# Minibinder substitutions against an Arachis DUF7054 protein

The target was a DUF7054 domain-containing protein from Arachis.

Target sequence: MGGSVSSPGGSLKKSECGVGPTKMLLKVTVENSLGAIQVLMRPEDTVADLIKAVLSIYAYEKRRPPLKDTPPHSYDLHYSPFTLQSLNPNDKLKNLGSRNFFLCSRPPTF

Starting binder: SALVSIHMIRPRLRYIRNVLEKFENSDDEEDQELVRRARRFRRKLLKYFKKNKSKYDPKEVKKAKKLFRKL

All structures and binding effects here were predicted by computation, not measured in experiments.

## Helix 1 and the neighbouring F82 contact

The first mutant was H7A+R12Y. Binder H7 had rested against target P107 and P108, while R12 had hydrogen-bonded to target H78 and the backbone of P81 and T83, and contacted L84 and F102. Predicted affinity decreased, and the starting design stayed as the baseline. No reliable binding arrangement emerged. Alanine lacks histidine's ring and tyrosine cannot reproduce arginine's spread of hydrogen-bond donors, so either could have been responsible.

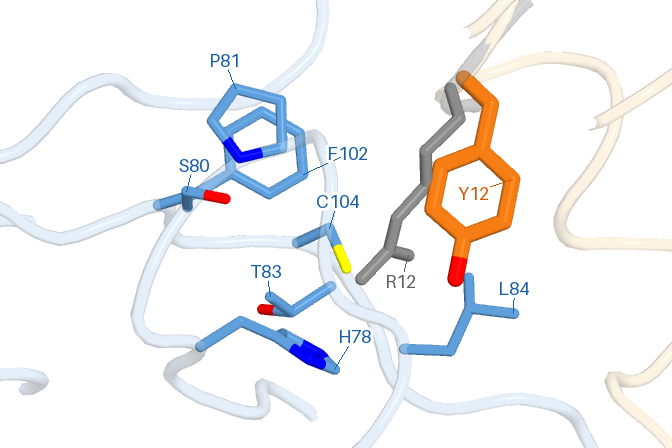
R12Y overlaid on the starting pose near target H78, P81, T83 and L84, with the old side chain gray, the new one orange and target residues blue. The close-ups each come from a single predicted structure, whose polar contacts are dashed; some don't hold up in repeat predictions, and the text doesn't count them.

R14G+A38L changed one residue in each of the binder's first two helices. R14 had hydrogen-bonded to target N32, and A38 had sat against target F82. The pair was expected to hurt, and its placement on the target was uncertain. Glycine may have weakened the helix as well as removing the bond, or leucine may have crowded F82.

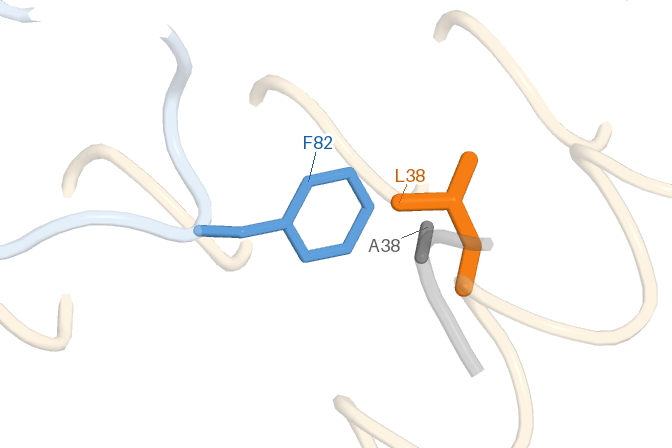
A38L beside target F82.

P11I replaced a helix 1 proline that had only grazed target E31. The result was a large predicted gain, and this mutant became the baseline. I11 packed against target E31, F102 and C104. Binder H7 also gained hydrogen bonds to the target's S105 side chain and the backbone of S105 and R106, although M8 lost touch with target L84. Isoleucine probably filled a largely hydrophobic patch, and removing proline may have let the helix settle into a better position for H7.

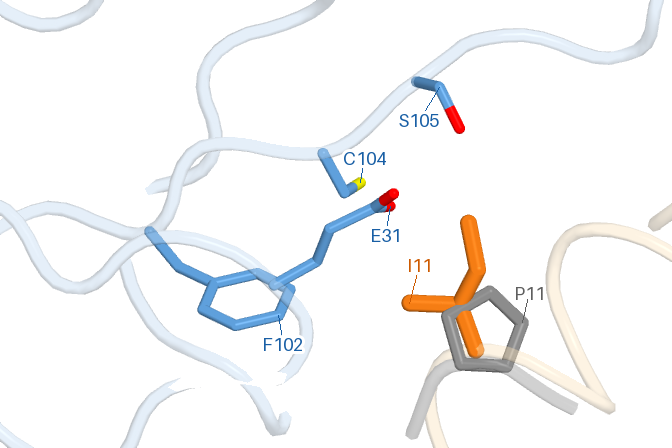
P11I among target E31, F102, C104 and S105.

## The contacts around target P107 and L84

In S5R+H7R, the serine being replaced had brushed target P107, while the histidine had held those new hydrogen bonds and lain along target R106 to P108. Predicted affinity fell sharply. R5 found no lasting partner, R7 kept only P107, and binder I11 lost target E31 and F102. Contacts gained elsewhere did not compensate. The lost hydrogen bonds were a likely cost, and extra positive charge near target R106 may have added to it.

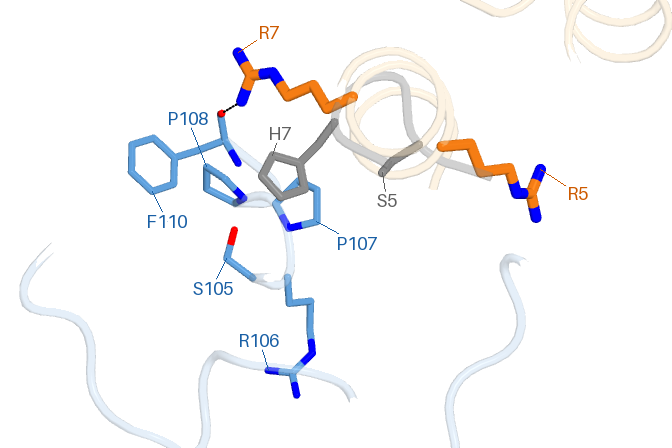
S5R+H7R near target S105, R106, P107 and P108.

L34E+F41L altered binder helix 2, where both residues had contacted target F82 and F41 had also reached target L84. This was predicted to be very harmful. Both replacements still met F82, but L41 did not reach L84, binder A38 lost F82, and H7 lost its bond to the target R106 backbone. A carboxylate and a smaller aliphatic group presumably covered this greasy surface poorly, though their effects could not be separated.

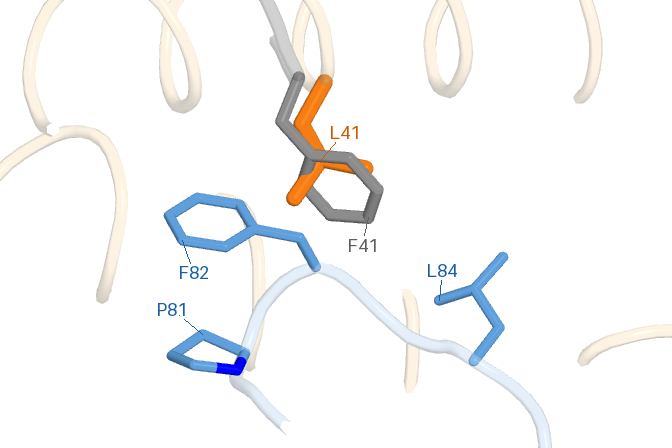
F41L beside target P81, F82 and L84.

V4L enlarged a residue in the binder's N-terminal loop that had leaned on target L84. It was expected to reduce affinity. Leucine kept that contact, but binder R12 lost its hydrogen bond to target H78, suggesting that the extra bulk shifted the nearby interface.

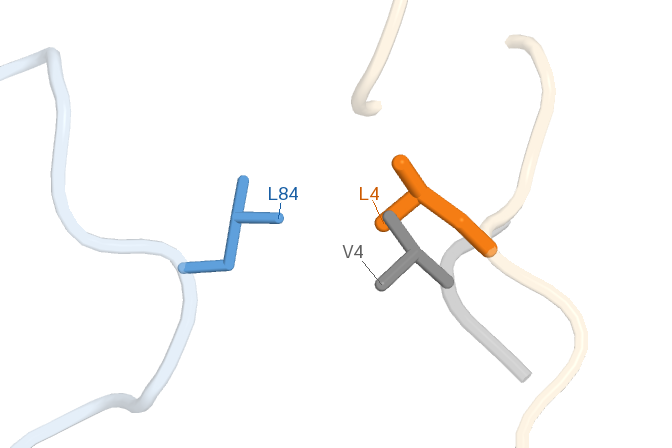
V4L next to target L84.

Binder L45, in helix 2, had only skimmed target L84. Substituting it in L45M was predicted to be harmless but no help, so it was not kept. Methionine stayed just as peripheral, probably explaining the tolerance, and a firmer contact between binder S5 and target P107 brought no evident benefit.

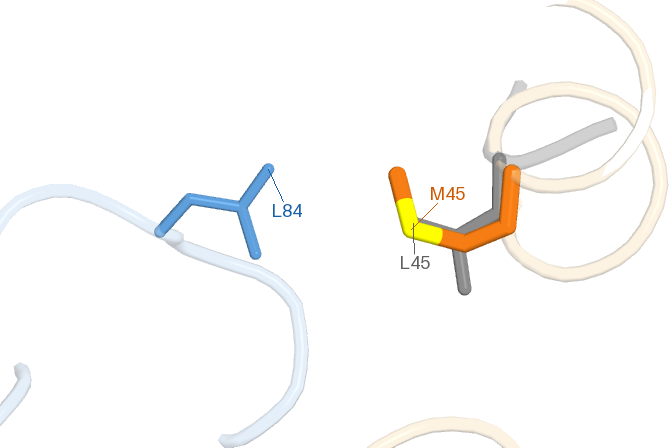
L45M near target L84.

R37V+L45M paired that same substitution with one at binder R37, which had lain against target F82. This time there was a predicted loss. V37 still touched F82, and M45 behaved as before. Since L45M alone had been neutral, R37V was the likely cause. Arginine's long side chain may cover an aromatic ring better, and valine is less favourable in a helix.

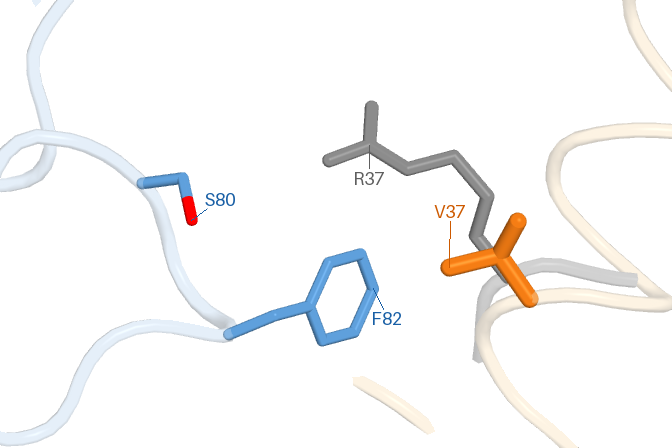
R37V near target S80 and F82.

## The surface from target H78 to L84

R12M addressed the helix 1 arginine that had hydrogen-bonded to target H78 and the backbone of P81 and T83 while packing against P81, L84 and F102. It was expected to hurt badly. Methionine retained only the L84 contact. Because this substitution stood alone, it gave good evidence that a long, flexible side chain was not enough: the site appeared to need arginine's polar head.

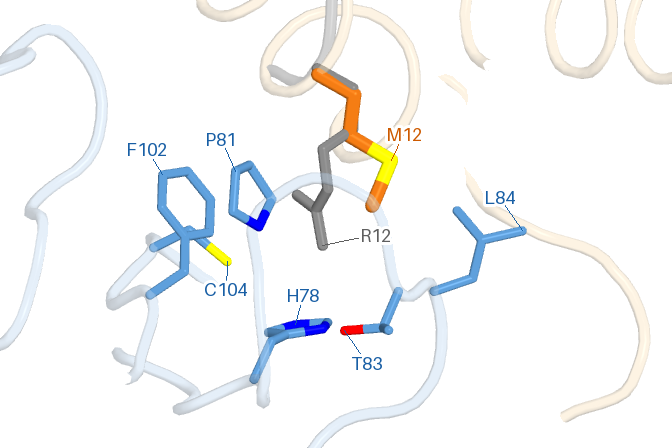
R12M among target H78, P81, T83, L84 and F102.

R12Y+F41I exchanged the same arginine together with the helix 2 phenylalanine that had spanned target F82 and L84. A large predicted loss followed. The mutant had no dependable docked position, so its contacts could not be interpreted. The result agreed with a need for R12's hydrogen bonds, but losing the F41 ring could also have contributed.

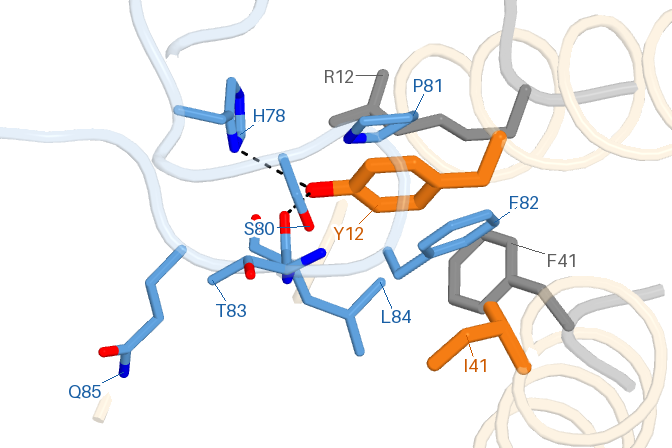
R12Y+F41I near target H78, P81, F82, T83 and L84.

## Helix 1 along target F102 and L34

V19L lengthened a binder side chain that had made only glancing contact with target L34. Predicted affinity decreased. Leucine merely skirted target L34 and F82, and binder Y15 picked up target F102. These contacts did not explain the loss.

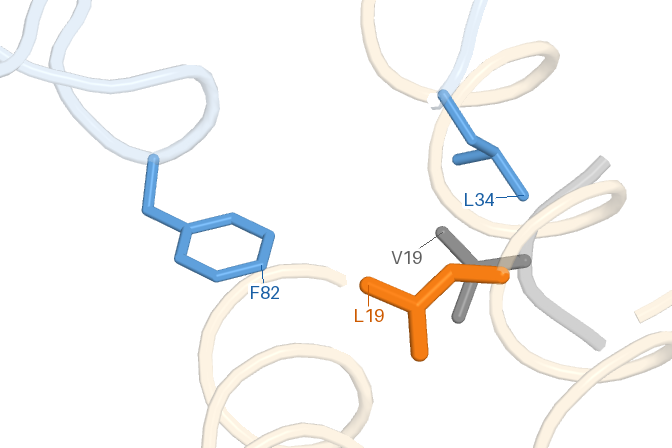
V19L near target L34 and F82.

Next came I11V+F41M. Binder I11 had been nestled against target E31, F102 and C104, and F41 against target F82 and L84. The combination was predicted to be harmful. Valine kept the same partners, but methionine lost L84, binder H7 lost target R106, and R12 no longer packed against target P81. A smaller residue at 11, the missing ring at 41, or both may have loosened the fit.

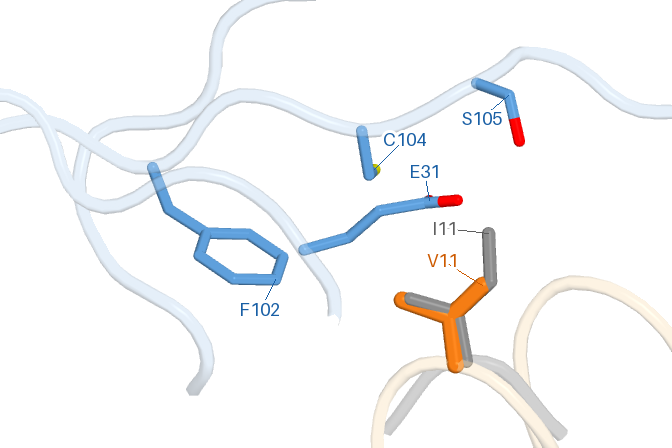
I11V among target E31, F102, C104 and S105.

Y15F+N18L changed neighbouring turns of helix 1. Y15 had contacted target L34, P81 and F82, while N18 had touched only target L34. The pair was expected to enhance affinity and joined P11I in the baseline. F15 kept tyrosine's partners and added target T29 and F102, and L18 stretched across target N32, S33 and L34. Dropping the hydroxyl and amide probably made this face easier to bury against the target, though neither substitution was tested alone.

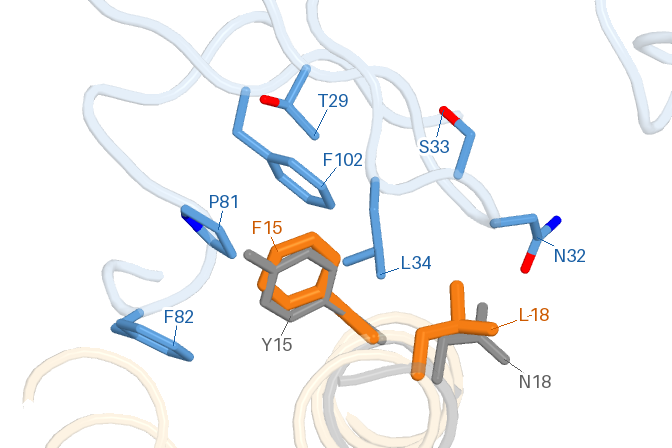
Y15F+N18L with target T29, N32, S33, L34, P81, F82 and F102.

One turn further along, binder K22 had also rested on target L34. K22Y was expected to hurt. Tyrosine kept that contact and binder F23 joined it, so the contacts offered no clear reason for the decline.

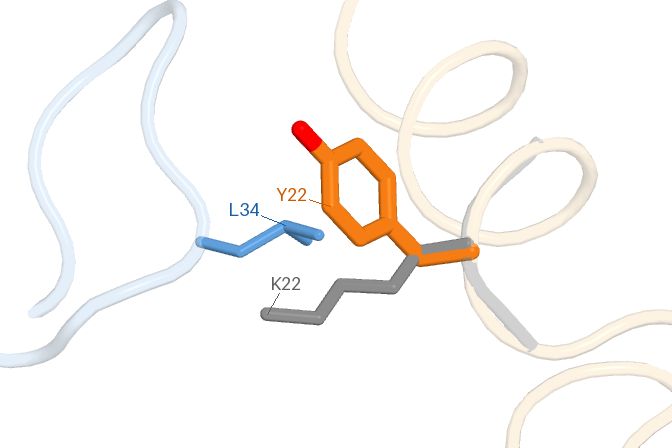
K22Y beside target L34.

## Helix 2 away from the target

E30D+L46K involved two binder residues that had no persistent target partners. Predicted affinity was essentially unchanged, and the pair was not adopted. Both replacements stayed clear of the target, which probably explained why even the added charge was tolerated.

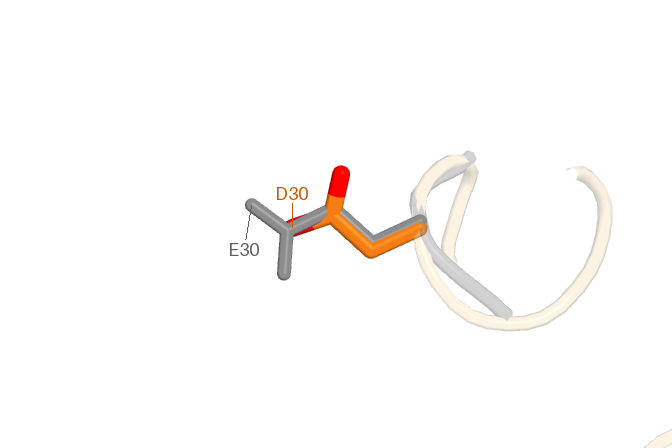
E30D, with no target residue close enough to draw.

E33D shortened another binder glutamate that had made no sustained contact. It was predicted to be neutral, leaving the baseline as it was. Aspartate preserved the charge and likewise did not engage the target.

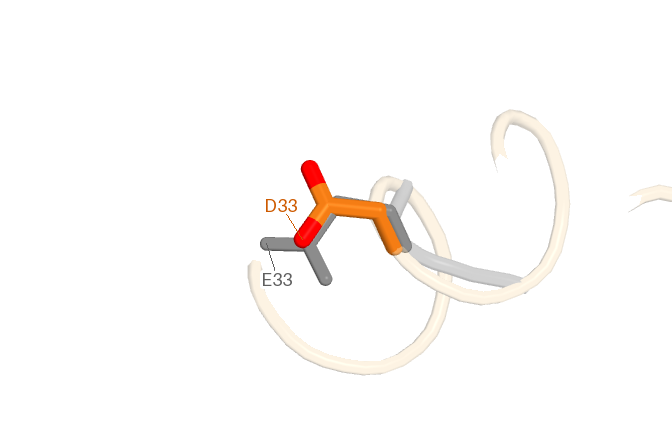
E33D, with no target residue near enough to show.

## The resulting interface

The best design was P11I+Y15F+N18L, which had a confidently modelled interface and a large predicted gain over the start.

Final binder: SALVSIHMIRIRLRFIRLVLEKFENSDDEEDQELVRRARRFRRKLLKYFKKNKSKYDPKEVKKAKKLFRKL

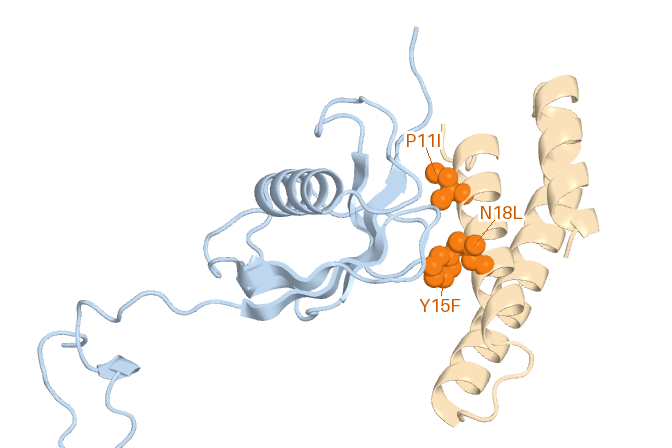
The whole final complex, with the target pale blue, the binder pale orange and side chains that differ from the start as orange spheres.

The predictions favored a hydrophobic stripe along binder helix 1: isoleucine at 11 against target F102 and C104, and phenylalanine at 15 together with leucine at 18 around target L34. Polar anchors accompanied it. Arginine at 12 bonded to target H78 and the P81 and T83 backbone, and every mutant lacking it had lower predicted affinity. Histidine at 7 bonded to target S105 and R106, although it was never substituted alone.

On helix 2, the predictions favored keeping binder L34, R37, A38 and F41 around target F82, with the F41 ring also reaching target L84. Every mutant that changed F41 fared worse, though each carried another substitution.

The clearest things to avoid were proline at 11 and methionine in place of R12. Larger hydrophobic or aromatic residues at binder positions 4, 19 and 22 were also predicted to hurt, so extra bulk or an extra contact was no guarantee of improvement. The substitutions tried at 30, 33, 45 and 46, at or beyond the edge of the interface, made little predicted difference.